Student: Which surface does this nanobody cover on its target, an outer membrane protein beta-barrel domain-containing protein from Chitinophagaceae?

Target: MKKLWMGLLLLCICSETITAQSKKFRLTLLPEAGLVSFDGKSGSGWGLYAKASFVTSSTGALTLTSGMGRASLKKLIGSSEDYAIRSIPILIGYEHAMGNFRIEPQLGLGELGGKYTLSGVVARPSVASLFSALTLRYQWKPISVGLRAQYQKSIEGKEAGIWYRSRMGFYTIQVGIPLVK

Starting nanobody: QVQLVESGGGLVQAGGSLRLSCAASRRTSNINLVAWFRQAPGKEREFVAKIYIKDGSTTYGDSVKGRFTISRDNAEYLVYLQMDSLKPEDTAVYYCAAVVKGTRFGIDFENLYWGQGTQVTVSS

In silico complex, binder last:
Amino acid sequence: MKKLWMGLLLLCICSETITAQSKKFRLTLLPEAGLVSFDGKSGSGWGLYAKASFVTSSTGALTLTSGMGRASLKKLIGSSEDYAIRSIPILIGYEHAMGNFRIEPQLGLGELGGKYTLSGVVARPSVASLFSALTLRYQWKPISVGLRAQYQKSIEGKEAGIWYRSRMGFYTIQVGIPLVK
Amino acid sequence: QVQLVESGGGLVQAGGSLRLSCAASRRTSNINLVAWFRQAPGKEREFVAKIYIKDGSTTYGDSVKGRFTISRDNAEYLVYLQMDSLKPEDTAVYYCAAVVKGTRFGIDFENLYWGQGTQVTVSS
């Protein structure tokens, strides 16, 4: 919790400094919500990301995105397992504009963690992970709306415990809210 | 980082006793708790007992309360499950599990590790 507040504050400070010097920079807040698949189980979740965009051409921008996703995969009828998932990726991407449409592939690293409960035994696993994502976005002034698919795969070995082979899909509707013009 | 090895399983007559042991392949002071689960054919894993390493507090599943006792050797990294008054319904593969504390880049976490399991068969 406290680290998230400091991260948001740092982003705000950096945004103000950069926007005074360049029209080539954009900062966007990206709330999202949708469906999660984790190791064959399904659930729902939400995320909140910030994206810094550095314009490279009339149709392109390099992007840096980070934030937090959360998901819950509650036990189904007859299952004793509960999963609460938290992901914290850092993704580099490229956003390409085609009229009002945008396509943005992303790749990065981060942490997949959370809470695993089995019949009252609680663990808080954490694994270093590879993240990839693809977003298709429509720019509808002043906001954007998009469909995002994000994939996670653990890059750790058995020493990381029960989630060392974890794989997650996060399939969301994402809204882009500009923080600077 | 942690491998768990169960031992002590076998075949026993109804009303008999067995003692299961859970040993870490590597000694560590970071274990938060150790638990036993069991899984009979066609059923999900069922909680049996747990023990918190620091304070020694224990919790038991309803089906085994009063018959099973979980304990630890304070000088060793061993955890025991004493199973008395065994019934045919206790037939299962018994798994040891450990929750082990760790830290990565200043972030605390607790990973869960499973053993390979040991078979307990209670004949009527």
């Amino acid at each position: 919790m406290k680290k998230l507040w400091m991260g948001l504050l740092l982003l705000c400070i950096c945004s103000e400094t950069i926007t005074a010097q360049s029209k080539k920079f954009r900062l966007t807040l990206l709330p999202e919500a949708g469906l999660v698949s984790f190791d064959g189980k399904s659930g729902s979740g939400w995320g909140l990301y910030a994206k810094a965009s550095f314009v490279t051409s009339s149709t392109g921008a390099l992007t840096l995105t980070s934030g937090m996703g959360r998901a819950s995969l509650k036990k189904l009828i007859g299952s004793s397992e509960d999963y609460a998932i938290r992901s914290i990726p850092i993704l580099i991407g490229y956003e390409h504009a085609m009229g009002n449409f945008r396509i943005e592939p992303q790749l990065g690293l981060g942490e997949l963690g959370g809470k695993y409960t089995l019949s009252g035994v609680v663990a808080r696993p954490s694994v270093a992970s590879l993240f990839s994502a693809l977003t298709l976005r429509y720019q509808w002034k002043p906001i954007s709306v998009g469909l995002r698919a994000q994939y996670q795969k653990s890059i750790e070995g058995k020493e990381a415990g029960i989630w060392y082979r974890s794989r997650m899909g996060f399939y969301t509707i994402q809204v882009g809210i500009p923080l600077v013009k | 980082q942690v491998q768990l090895v169960e031992s002590g399983g076998g075949l026993v007559q109804a009303g008999g006793s067995l003692r299961l042991s859970c040993a870490a392949s590597r000694r560590t002071s970071n274990i938060n708790l150790v638990a036993w689960f069991r899984q009979a054919p066609g059923k999900e894993r069922e909680f049996v007992a747990k023990i918190y390493i620091k304070d020694g507090s224990t919790t038991y599943g309803d089906s085994v309360k009063g018959r099973f006792t979980i304990s630890r050797d304070n000088a060793e990294y061993l955890v025991y499950l004493q199973m008395d008054s065994l019934k045919p319904e206790d037939t299962a593969v018994y798994y040891c599990a450990a929750v082990v504390k760790g830290t990565r880049f200043g972030i605390d976490f607790e990973n869960l590790y499973w053993g390979q399991g040991t078979q307990v068969t209670v004949s009527s």

Tutor: Mainly the target's strands and loops from Y116 to S126, and its loop around E156 to I162. Numbering is sequential along each chain, with no antibody scheme. All structures and mutation effects here are computed, not measured.

Student: The first step is F109Y with E110S, in CDR3. Binder F109 rests on target S126, while E110 pairs backbones with target R124. How would it fare?

Tutor: Likely on par with the start, which remains our working design. Both contacts persist, and serine adds a hydrogen bond to target R124's backbone. The glutamate side chain seems dispensable here.

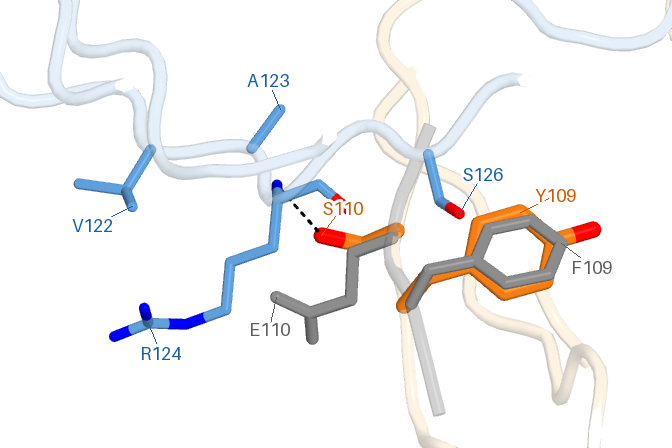
E110S and F109Y near target R124 and S126, with old side chains gray, new ones orange and target residues blue. Throughout, dashed lines are the polar contacts of just the one model drawn; a bond that most other predictions lack is treated as absent in the text.

Student: Binder R104 bonds to target S126 and E156; L112 touches target Y116 and pairs backbones with I162. Which way does binding move with R104K and L112I?

Tutor: Downward, in the prediction. Lysine keeps the salt bridge to target E156 and the bond to S126's backbone, but loses its side chain. Isoleucine adds target A123 but loses the backbone pairing, perhaps through its branching near the main chain. Either loss could matter.

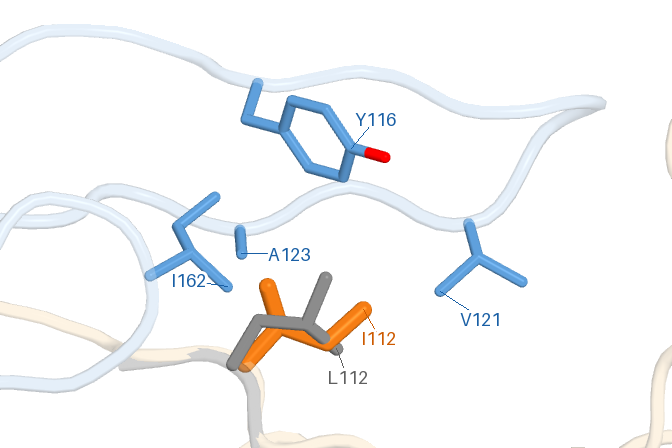
L112I among target Y116, A123 and I162.

Student: Do F109Y, E110P and Y113F weaken binding? The originals touch target S126, R124, and E159 with G161, respectively.

Tutor: Yes, it is predicted to be weaker. Binder Y109 gains hydrogen bonds to target R86 and E111, and proline keeps the backbone pairing. But phenylalanine loses the bond to target E159's backbone, and binder N111 loses contacts with target S126 and A160, which may outweigh the gains.

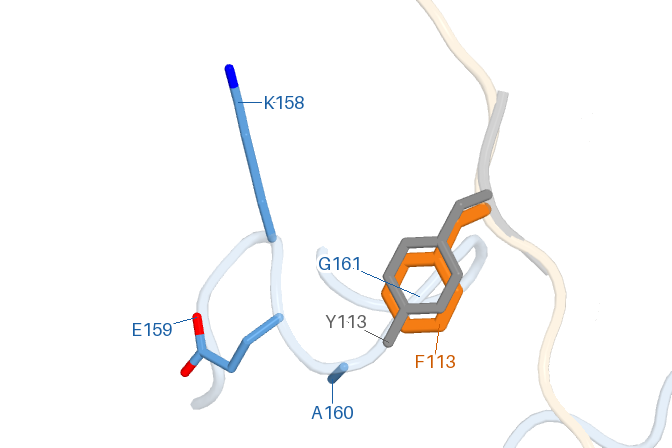
Y113F beside target E159 and G161.

Student: Do F105L, L112F and Y113D favor binding? Binder F105 has no steady partner, L112 touches target Y116 and I162, and Y113 meets target E159 and G161.

Tutor: They strongly disfavor predicted binding, and no reliable complex emerges. Aspartate might repel target E159, or phenylalanine might crowd its site.

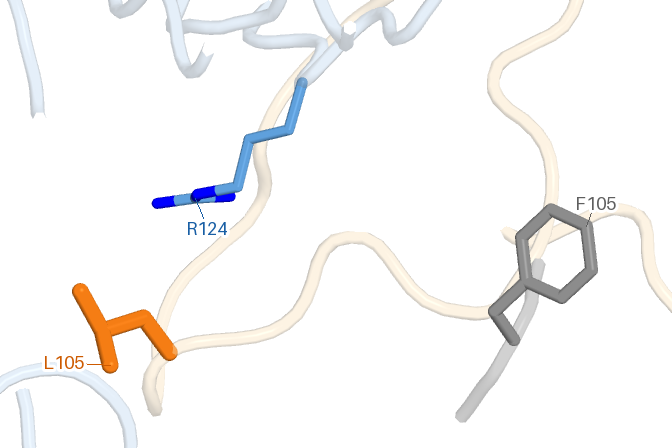
F105L near target R124, laid onto the working design's pose.

Student: Binder G102 has no steady contact, E110 pairs with target R124, and N111 bonds to the backbones of target S126 and A160. G102Y, E110S and N111Y: gain, loss or wash?

Tutor: A predicted gain, and this becomes the working design. Binder Y111 spreads over target P125, V127, E159 and A160, still bonding to S126. Serine holds target R124's backbone, and Y102 only grazes target E159. An aromatic ring bridging both target segments is a plausible reason, though N111Y is not isolated.

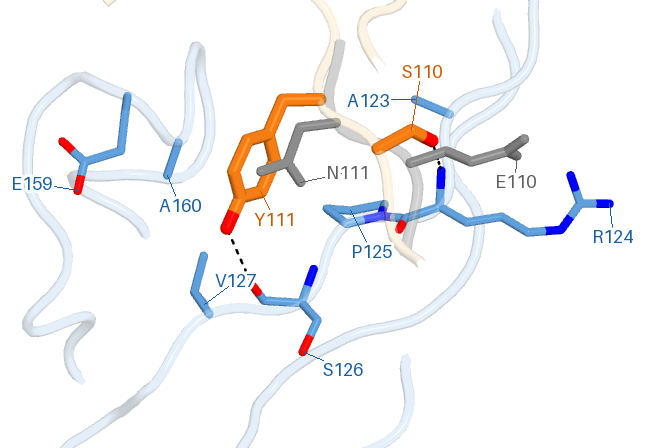
N111Y and E110S with target R124, P125, S126 and A160.

Student: How would it fare with R104T and Y113R? Binder R104 holds target S126 and E156, and Y113 contacts target E159 and G161.

Tutor: Likely far worse, with no dependable placement. Threonine cannot form the salt bridge, and arginine replaces an aromatic ring; both may contribute.

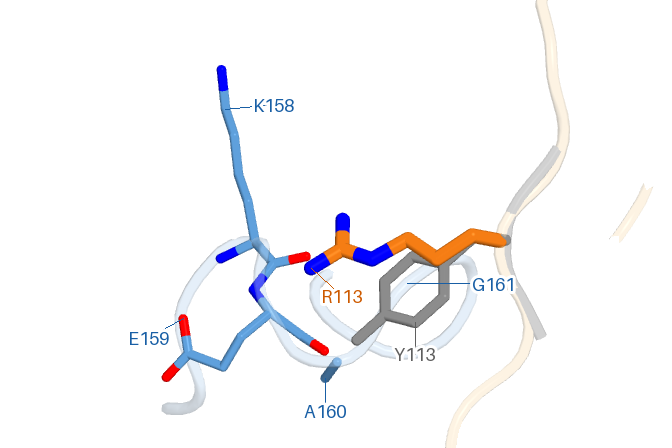
Y113R near target E159 and G161, overlaid on the working design's pose.

Student: Which way does binding move with N32E in CDR1 and D108E in CDR3? Neither original residue steadily touches the target.

Tutor: Sharply upward, as modelled, so both join the working design. Neither glutamate makes a steady contact either. Elsewhere, binder Y111 gains target W163, L112 recovers packing and backbone pairing with target I162, and binder F47 loses target V121. The effect may be indirect; contacts at the mutated positions don't explain it.

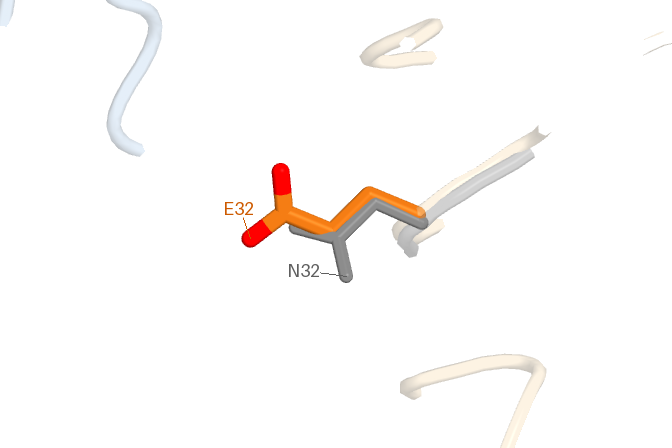
N32E, with no target residue close enough to draw.

Student: Do Y102F, S110Q and L112D favor binding? The originals respectively graze target E159, pair with target R124, and nestle against target Y116, I162 and W163.

Tutor: They are predicted to disfavor it heavily, leaving no trustworthy pose. Putting a charge among those hydrophobic side chains is probably costly.

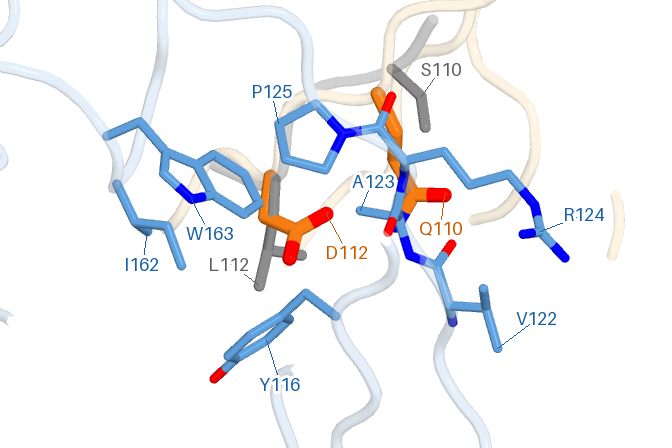
L112D and S110Q near target Y116, R124 and I162, laid onto the working design's pose.

Student: Binder S110 pairs with target R124, Y111 spans target P125 and A160, and L112 meets target I162. S110V, Y111T and L112F: gain, loss or wash?

Tutor: A large predicted loss, without a settled binding mode. Threonine probably cannot cover what tyrosine does, though three neighbors change together.

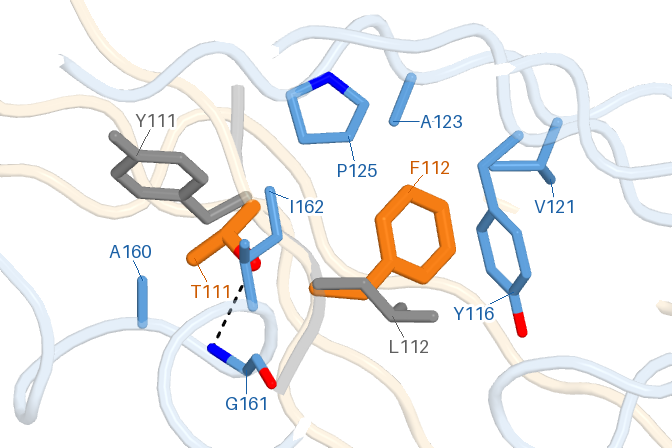
Y111T and L112F with target Y116, P125, A160 and I162.

Student: How would F109S, S110D and L112Y fare? Those positions currently touch target S126, R124 and the Y116 patch, respectively.

Tutor: Likely far worse than the working design, and the new contacts are uncertain. Serine removes a packing ring, while tyrosine may be too bulky for leucine's place.

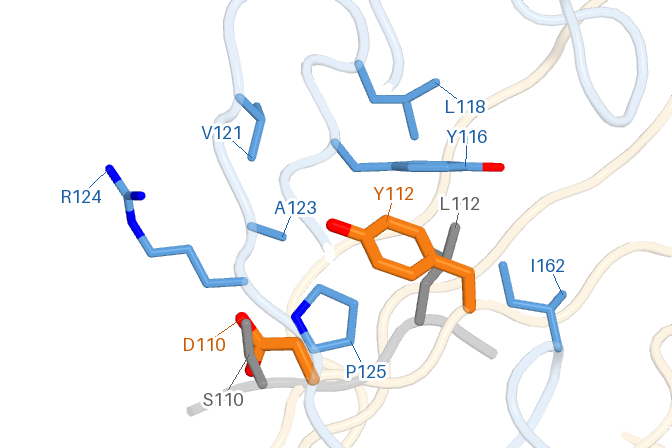
L112Y and S110D near target Y116, R124 and I162.

Student: Binder L33 touches target V121, S110 pairs with target R124, and Y113 lies along target E159 and G161. Do L33W, S110A and Y113H weaken binding?

Tutor: Yes, greatly, by prediction, and no convincing complex forms. Tryptophan may crowd target V121, alanine lacks serine's hydroxyl, and histidine may not reproduce tyrosine's contacts.

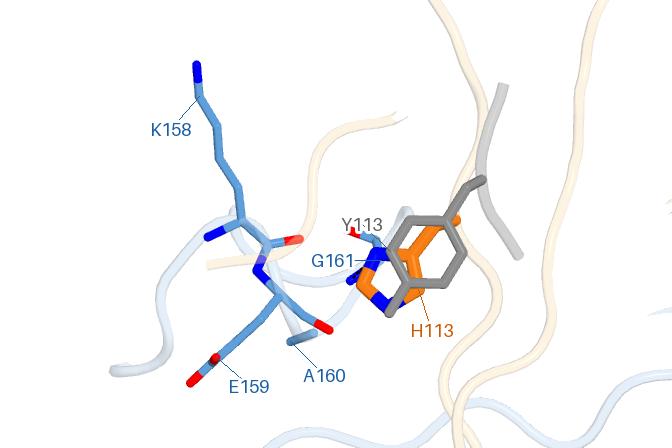
Y113H beside target E159 and G161.

Student: Does S110A with L112F favor binding? The serine bonds to target R124, and the leucine meets target Y116, I162 and W163.

Tutor: It strongly disfavors modelled binding, with no reliable pose. Every step containing L112F does badly, suggesting that the ring fits poorly, but that mutation never appears alone.

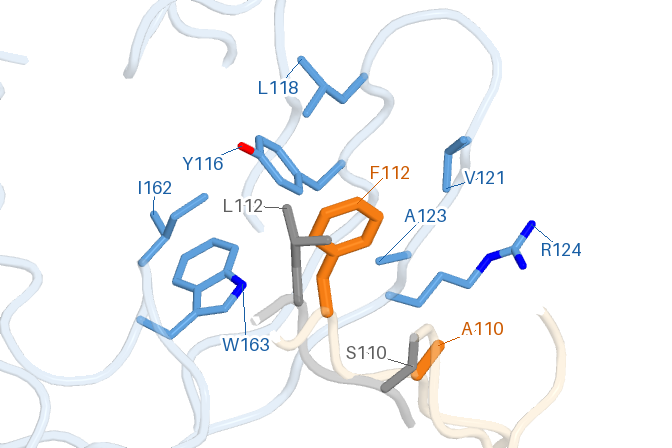
L112F and S110A among target Y116, R124, I162 and W163.

Student: Binder R104 holds target S126 and E156, while Y111 covers target P125, S126, E159, A160 and W163. R104L with Y111H: gain, loss or wash?

Tutor: A large computed loss. Leucine finds no steady partner, and histidine, despite bonding to the backbones of target S126 and A160, misses E159 and W163. Losing the salt bridge and some packing plausibly explains it.

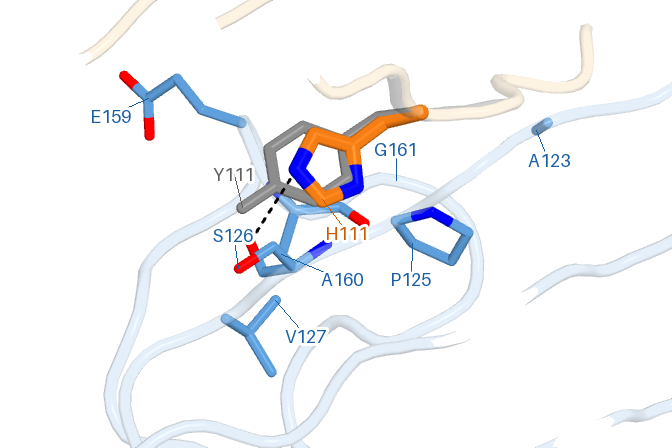
Y111H near target P125, S126 and A160.

Student: How would S110Q, Y111F and Y113N fare? The originals bond to the backbones of target R124, S126 and E159, respectively.

Tutor: Likely far worse, with the placement unresolved. Three hydroxyls and a ring disappear, so lost hydrogen bonds or packing could be responsible.

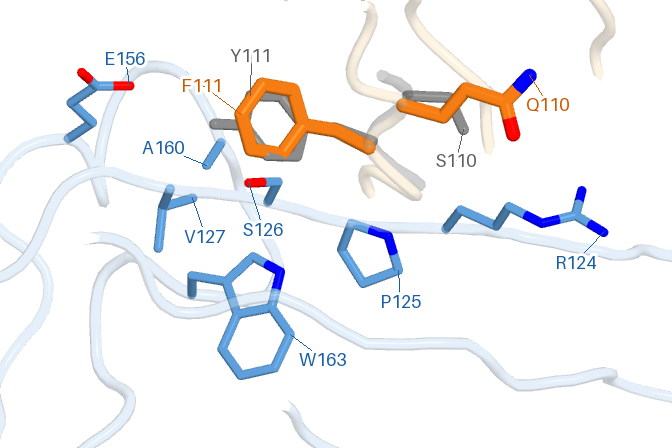
Y111F and S110Q with target R124, P125, S126 and W163.

Student: Which way does binding move with L33I and Y111L? Binder L33 touches target V121, and Y111 bridges from target P125 to W163.

Tutor: Steeply downward, in the prediction. Isoleucine only brushes target V121 and V122, and leucine retains just target P125. That fits a need for tyrosine's reach, although L33I may share the blame.

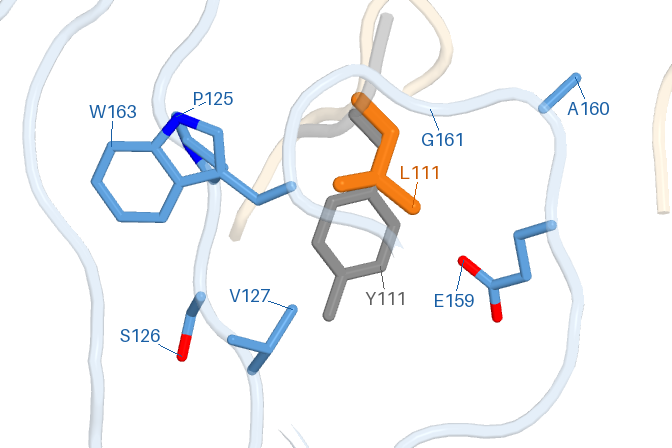
Y111L near target P125, A160 and W163.

Student: Which design comes out best overall?

Tutor: The working design carrying N32E, G102Y, D108E, E110S and N111Y, predicted to bind far better than the start.

Its sequence: QVQLVESGGGLVQAGGSLRLSCAASRRTSNIELVAWFRQAPGKEREFVAKIYIKDGSTTYGDSVKGRFTISRDNAEYLVYLQMDSLKPEDTAVYYCAAVVKYTRFGIEFSYLYWGQGTQVTVSS

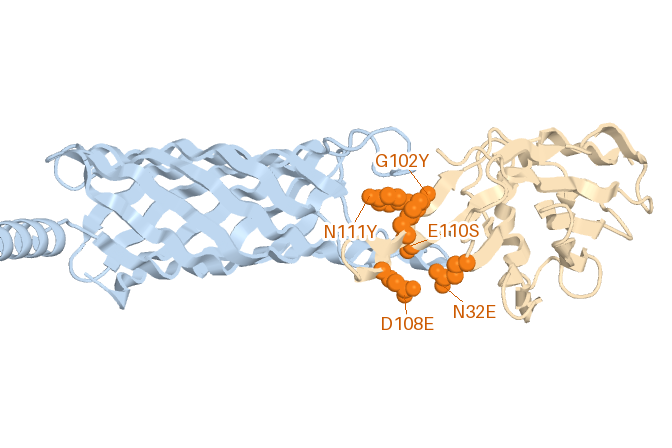
The final complex, with the target pale blue, the binder pale orange and mutated side chains as orange spheres.

Student: So what does this target want from a binder?

Tutor: The predictions favor a CDR3 that pairs backbones with target R124 and I162 and packs across both segments. On the binder, that means serine at 110 for hydrogen bonding, tyrosine at 111 for broad coverage, leucine at 112 for the hydrophobic patch, and tyrosine at 113 along target E159. Binder R104 supplies a positive charge for target E156, and F109 a ring against target S126.

Hydrophobic binder residues L33, F37, F47, V99 and W114 cover the target between L118 and A123, while binder K50 bonds to target G120. Glutamates at binder 32 and 108 are favored as a pair, for unclear reasons.

The predictions disfavor replacing binder R104 or Y113, shrinking Y111, or putting a charge or ring at 112. Since every step combines mutations, each of these single-position preferences remains an inference.